User: The target is the flagellar protein FliT from an unclassified Mariprofundus, possibly just one domain of it: MKTSPDAVQDQISGCLKALDGLNRCIRGRNWAKLGERDRALNSAMNQLQISVEKLPNLDDNLISQLQSLNLQFRRTQRKLSSLIRAAESDIASLEKGMRKVAMIREALDG

The starting nanobody, numbered sequentially along its chain, is: QVQLVESGGGLVQAEGSLRLSCLVSGDVILVLLMGWYRQAPGKQREFVARIRSEEYIKYADSVRGRFTISKDNSKKTLYLQMGSLQPEDTAVYYCRLEADRDYWGQGTQVTVSS

Every structure and outcome here is a computed prediction, untested by experiment.

Is Leu30Ala a favourable substitution for binding?

Expert: No, it is predicted to be strongly unfavourable. The binder's Leu30, in CDR1, rests against the target's helical residues Met45, Leu48, Gln49, Leu66 and Asn70, and its backbone hydrogen-bonds to Asn70. With alanine, no reliable binding arrangement emerges, probably because a methyl group cannot fill this largely hydrophobic patch.

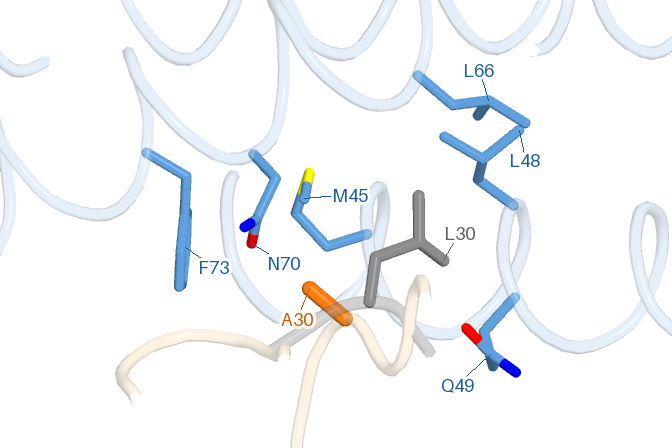
Leu30Ala near the target's Met45, Leu48 and Leu66, with the old side chain gray, the new one orange and target residues blue. Throughout, dashed lines are the polar contacts of just the one model drawn; only those that persist from model to model count as bonds in the text.

User: Is Arg52Thr a help, a hindrance or neither?

Expert: A major hindrance, by prediction. The binder's Arg52, in CDR2, hydrogen-bonds to the target's backbone at Val52, Leu55 and Pro56, where a helix gives way to a loop, and lies against Val52, Glu53 and Leu58. Threonine leaves the binder's placement uncertain. It is presumably too short to reach those backbone oxygens.

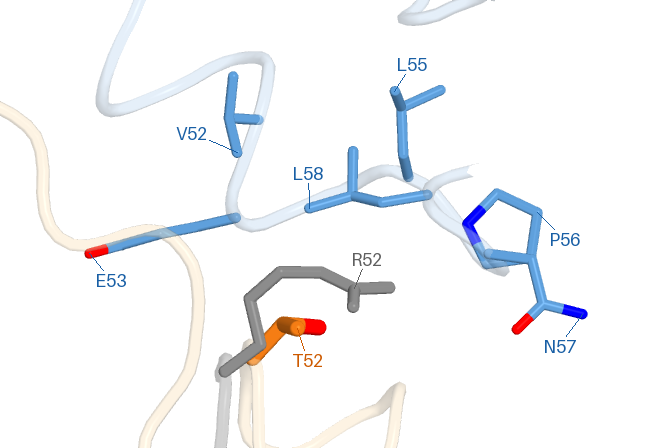
Arg52Thr beside the target's Val52, Leu55, Pro56 and Leu58.

User: Does Val31Tyr + Arg52Glu weaken or strengthen binding?

Expert: It sharply weakens predicted binding. Val31 in the binder's CDR1 makes a backbone hydrogen bond to the target's Gln49, but this candidate has no dependable fit. Glutamate cannot donate arginine's hydrogen bonds, which could be explanation enough, although the tyrosine's share is unknown.

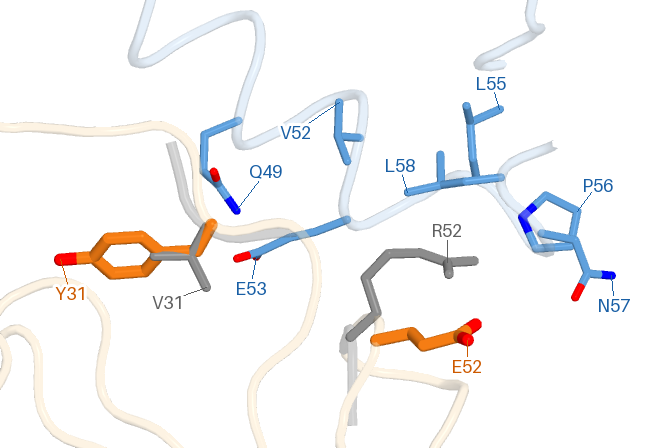
Val31Tyr + Arg52Glu with the target's Gln49, Val52, Leu55 and Pro56.

User: How would Asp100Pro fare against the reference, the best design so far?

Expert: Likely far worse. The binder's Asp100, in CDR3, touches the target's Asn70 and forms a salt bridge with Arg74. Proline removes the charge and constrains the backbone, and either might explain why no convincing complex is predicted.

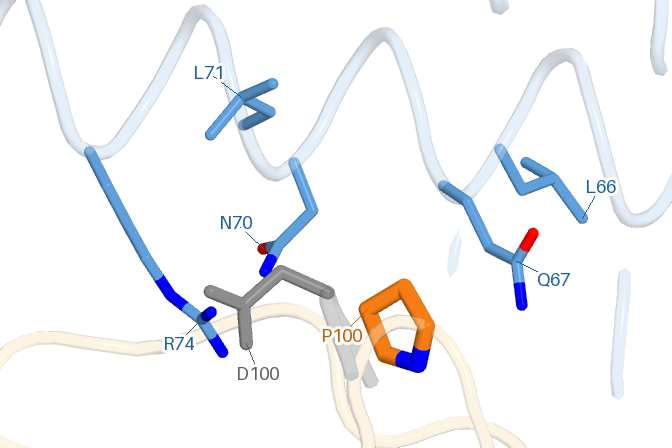
Asp100Pro near the target's Asn70, Leu71 and Arg74.

User: Is Leu32Lys + Ala99Leu a favourable change?

Expert: No, the prediction is much poorer. The binder's Leu32, in CDR1, sits against the target's Leu66, while Ala99 in CDR3 only grazes Gln67 and Asn70. The candidate finds no settled position. Lysine may put a charge on a hydrophobic surface, or leucine may crowd the helix, but the effects cannot be separated.

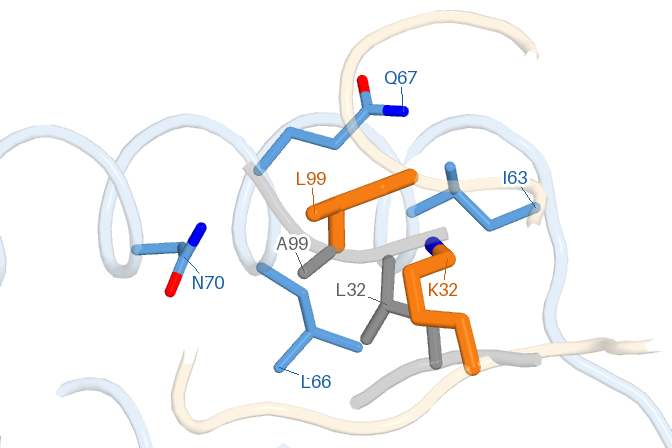
Leu32Lys + Ala99Leu with the target's Ile63, Leu66, Gln67 and Asn70.

User: What is your verdict on Ser53Gly?

Expert: A predicted help, so this candidate becomes the reference. Ser53 in the binder's CDR2 touches the target's Glu53 and hydrogen-bonds to its backbone, whereas glycine hardly meets it. The contacts therefore do not explain the gain. Glycine's flexibility might let the loop settle more comfortably.

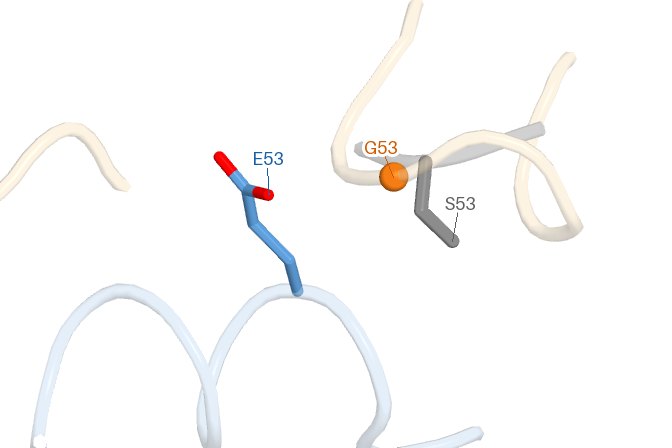
Ser53Gly beside the target's Glu53.

User: Does Leu30Ser strengthen or weaken binding?

Expert: It is expected to weaken it greatly. In the new reference, the binder's Leu30 nestles among the target's Met45, Leu48, Gln49, Leu69 and Asn70. Serine, like alanine, gives no trustworthy arrangement. Being small and polar, it seems ill suited to covering these side chains.

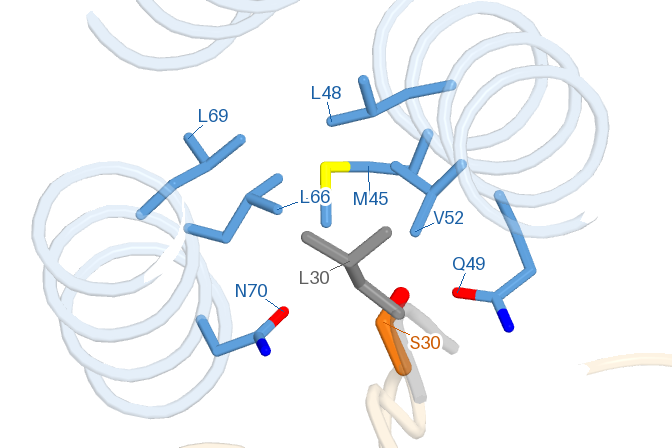
Leu30Ser among the target's Met45, Leu48, Gln49, Leu69 and Asn70.

User: Were the binder to carry Arg52Tyr, how would it compare?

Expert: Likely far below the reference, with its placement unresolved. Tyrosine is large, but its rigid ring and hydroxyl probably cannot reproduce the binder arginine's hydrogen bonds to the target backbone at Val52, Leu55 and Pro56. Taken with threonine, this suggests a need for both reach and a group rich in hydrogen-bond donors.

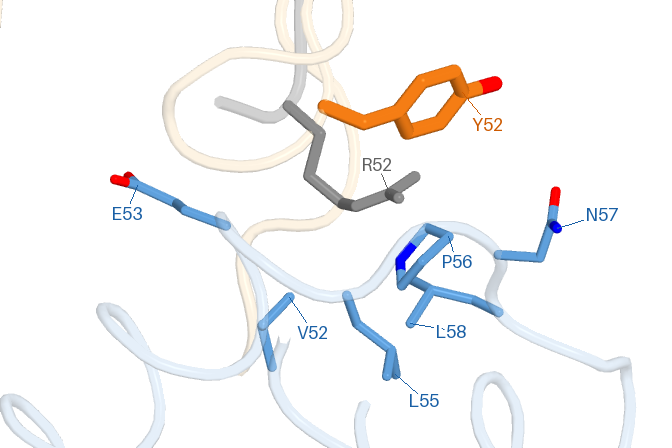
Arg52Tyr laid onto the earlier design's pose, near the target's Val52, Leu55 and Pro56.

User: Would you call Asp100Trp favourable?

Expert: No, it is computed to be highly unfavourable. The binder's aspartate touches the target's Leu71 and pairs with Arg74, while tryptophan lies across Asn70, Leu71 and Arg74 without a salt bridge. The binder gains backbone hydrogen bonds from Ile29 to the target's Asn70 and from Leu30 to Gln49, but loses hydrogen bonds from Asn73 to Glu53 and from Tyr103 to Arg74. The added contact apparently cannot repay the lost polar pairings.

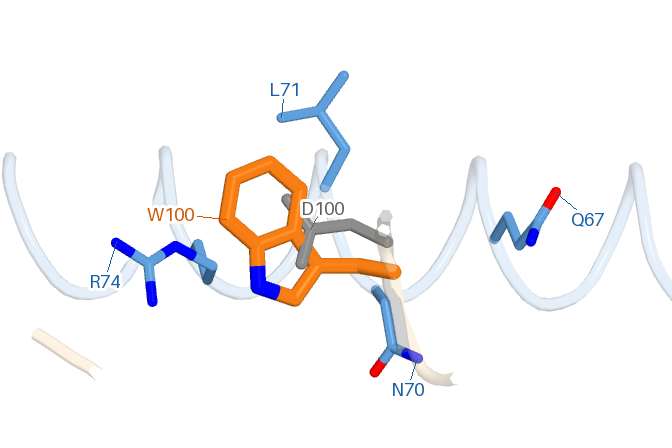
Asp100Trp with the target's Asn70, Leu71 and Arg74.

User: Does Tyr56Leu + Asp100Val help or hinder?

Expert: It hinders severely in the prediction, leaving no clear binding position. Tyr56 in the binder's CDR2 lies along the target's Lys54, Leu55 and Pro56 and hydrogen-bonds to the Lys54 backbone. Valine again removes the charge facing the target's Arg74, a plausible cause, so this says little about leucine at position 56.

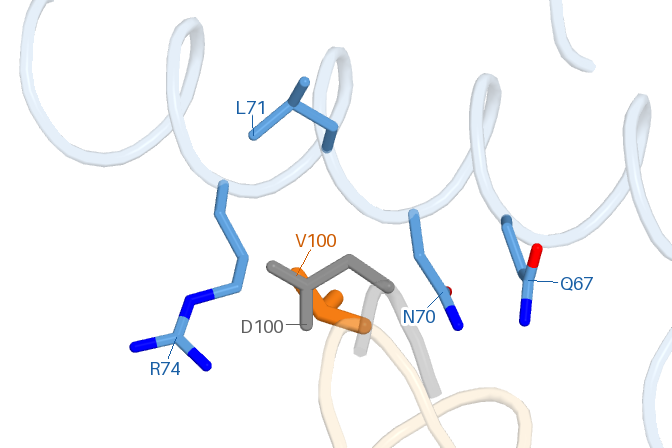
Asp100Val near the target's Gln67, Asn70, Leu71 and Arg74.

User: Is binding weaker or stronger with Ile29Trp + Leu30Tyr?

Expert: Much weaker, as modelled. The binder's Ile29, in CDR1, leans on the target's Met45 and Phe73, next to the patch that Leu30 fills. With both aromatics, no credible fit appears. They may be too bulky for this helical surface, though neither can be singled out.

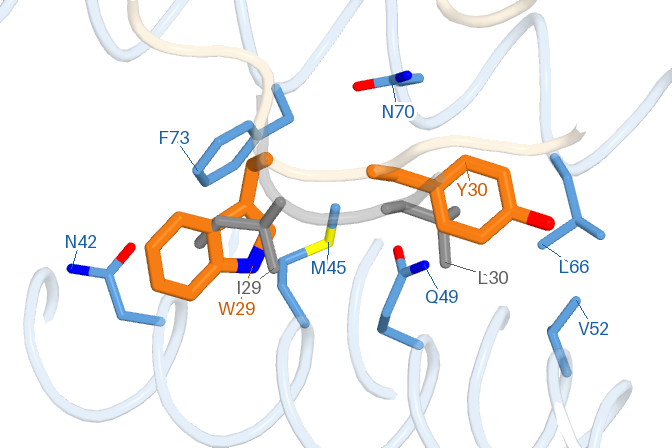
Ile29Trp + Leu30Tyr with the target's Met45, Gln49, Asn70 and Phe73.

User: How would Asp100Phe fare relative to the reference?

Expert: Likely much worse, and its position on the target is uncertain. Phenylalanine might in principle cover the target's Leu71, but it offers Arg74 no countercharge. As with proline and tryptophan, the lost salt bridge is the likely problem.

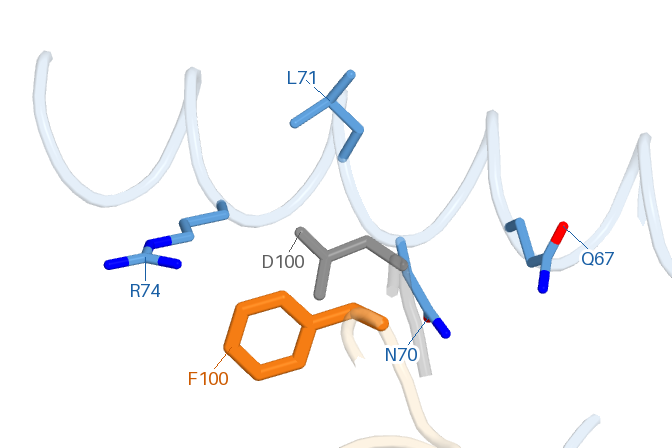
Asp100Phe beside the target's Leu71 and Arg74.

User: Is Ile29Leu + Leu32Val a favourable change?

Expert: No, it is predicted to be far worse. The binder's residue 29 keeps the target's Phe73 but trades Met45 for Arg74, and Val32 touches Ile63 as well as Leu66. The binder's Glu98 gains a hydrogen bond to the target's Gln67, while its Asn73 loses the one to Glu53. Even these conservative substitutions seem to shift the fit, though the contacts do not clearly account for so large a drop or show which is responsible.

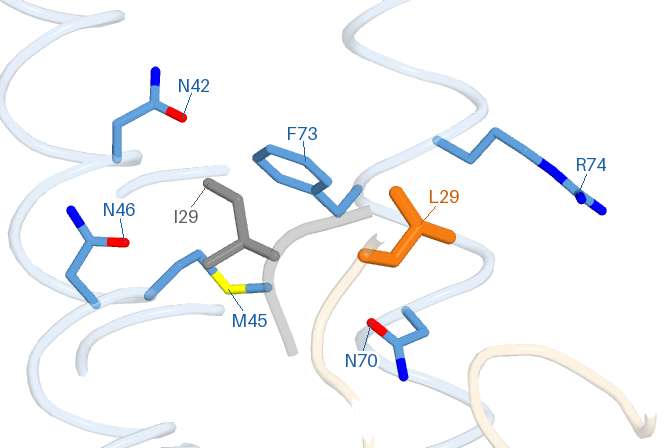
Ile29Leu near the target's Met45, Phe73 and Arg74.

User: Is Tyr56Lys + Asp102Ser a help or a hindrance?

Expert: A help, by prediction, and it becomes the reference, keeping Ser53Gly. Where the binder's tyrosine spans the target's Lys54, Leu55 and Pro56, lysine touches Pro56 and hydrogen-bonds to its backbone. Position 102 in CDR3 has no lasting target contact before or after. The binder's Leu30 also gains contact with the target's Val52. Lysine's flexible donor may suit the loop, but the pair also makes the binder more positive, and neither substitution can take the credit alone.

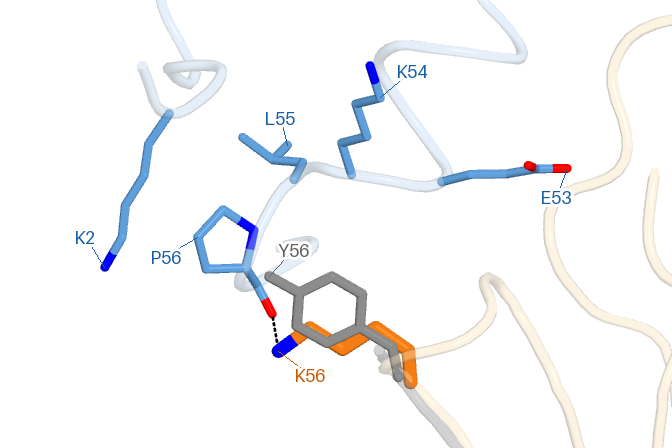
Tyr56Lys beside the target's Lys54, Leu55 and Pro56.

User: On this reference, does Asp100Phe weaken or strengthen binding?

Expert: It again weakens predicted binding greatly. The binder's Asp100 now touches the target's Asn70 and Leu71 and still pairs with Arg74. Phenylalanine yields no reliable complex, suggesting that the substitutions at 56 and 102 do not make the salt bridge dispensable.

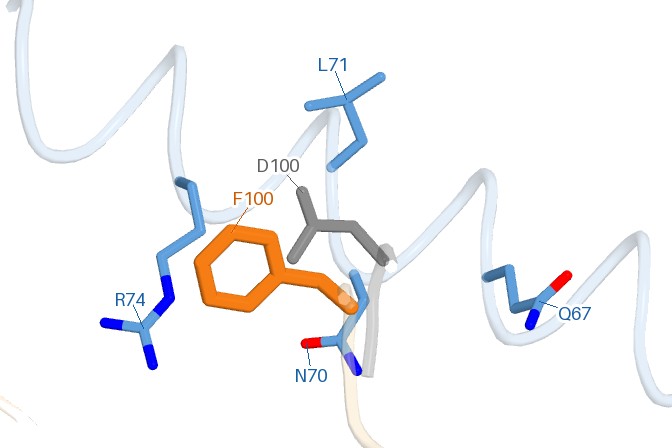
Asp100Phe with the target's Asn70, Leu71 and Arg74.

User: Were the binder to carry Leu30His + Leu32Tyr, how would it fare?

Expert: Likely far worse than the reference, with no well-defined placement. Both binder leucines touch the target's Leu66, and Leu30 also reaches Met45, Leu48, Gln49, Val52 and Asn70. Flat, more polar rings probably match this surface poorly, although their separate effects are unknown.

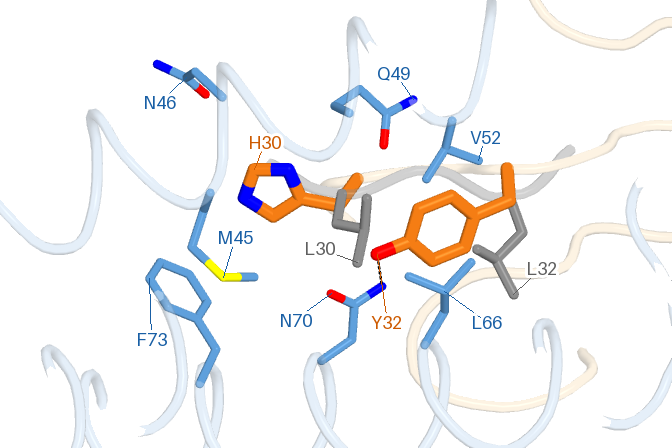
Leu30His + Leu32Tyr near the target's Met45, Val52, Leu66 and Asn70.

User: Is Leu30Arg favourable?

Expert: No, it is predicted to be worse, though less drastically than the other candidates altering this position. Arginine keeps contact with the target's Met45 and Asn70, including the backbone hydrogen bond, and adds hydrogen bonds to Asn46 and Gln49, but gives up Leu48, Val52 and Leu66. The binder's Asp27 leaves the target's Gln77 for a salt bridge and backbone hydrogen bond with Arg74, and its Ile29 loses Asn42 and Met45 while gaining Arg74. Arginine's long stem may partly mimic leucine, but the new polar bonds seem not to replace the hydrophobic fit.

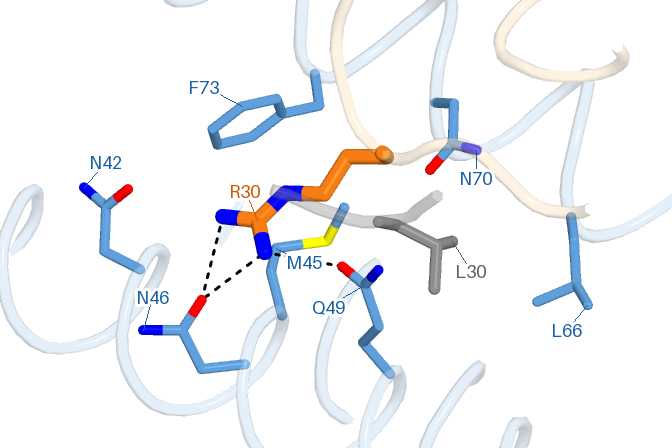
Leu30Arg with the target's Met45, Asn46, Gln49, Leu66 and Asn70.

User: Which design is best overall?

Expert: The one carrying Ser53Gly + Tyr56Lys + Asp102Ser. It is predicted to be far better than the start, with moderate confidence in its interface. Its sequence is: QVQLVESGGGLVQAEGSLRLSCLVSGDVILVLLMGWYRQAPGKQREFVARIRGEEKIKYADSVRGRFTISKDNSKKTLYLQMGSLQPEDTAVYYCRLEADRSYWGQGTQVTVSS

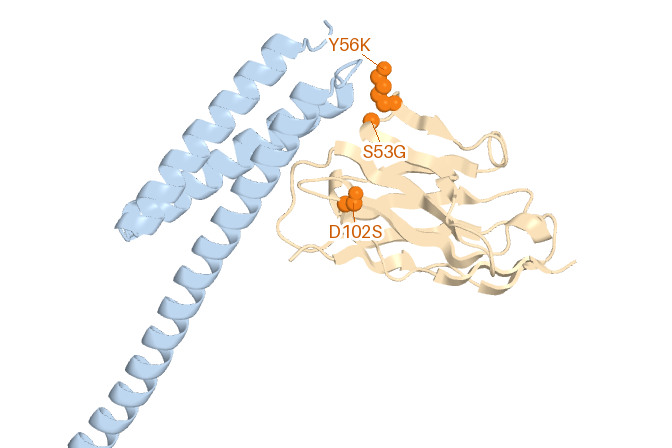
The final complex, with the target pale blue, the binder pale orange and side chains that differ from the start as orange spheres.

User: What does this target want from a binder?

Expert: The predictions favour keeping three anchors on the binder: a medium-sized hydrophobic Leu30 against the target's Met45, Leu48, Val52 and Leu66; a long, hydrogen-bond-donating Arg52 against the backbone of Val52, Leu55 and Pro56; and an acidic Asp100 opposite Arg74.

The binder's Ile29 and Leu32 extend the hydrophobic contact and look safest unchanged, though they are only varied in pairs. Its framework Lys71 and Asn73 engage the target's Glu53, and its Tyr103 hydrogen-bonds to Arg74, but none of these is varied. The predicted gains come from glycine at binder position 53 and from lysine at 56 together with serine at 102.

The predictions argue against small, polar or charged residues at 30, aromatic pairs in CDR1, threonine or tyrosine at 52, and trading the charge at 100 for hydrophobic bulk.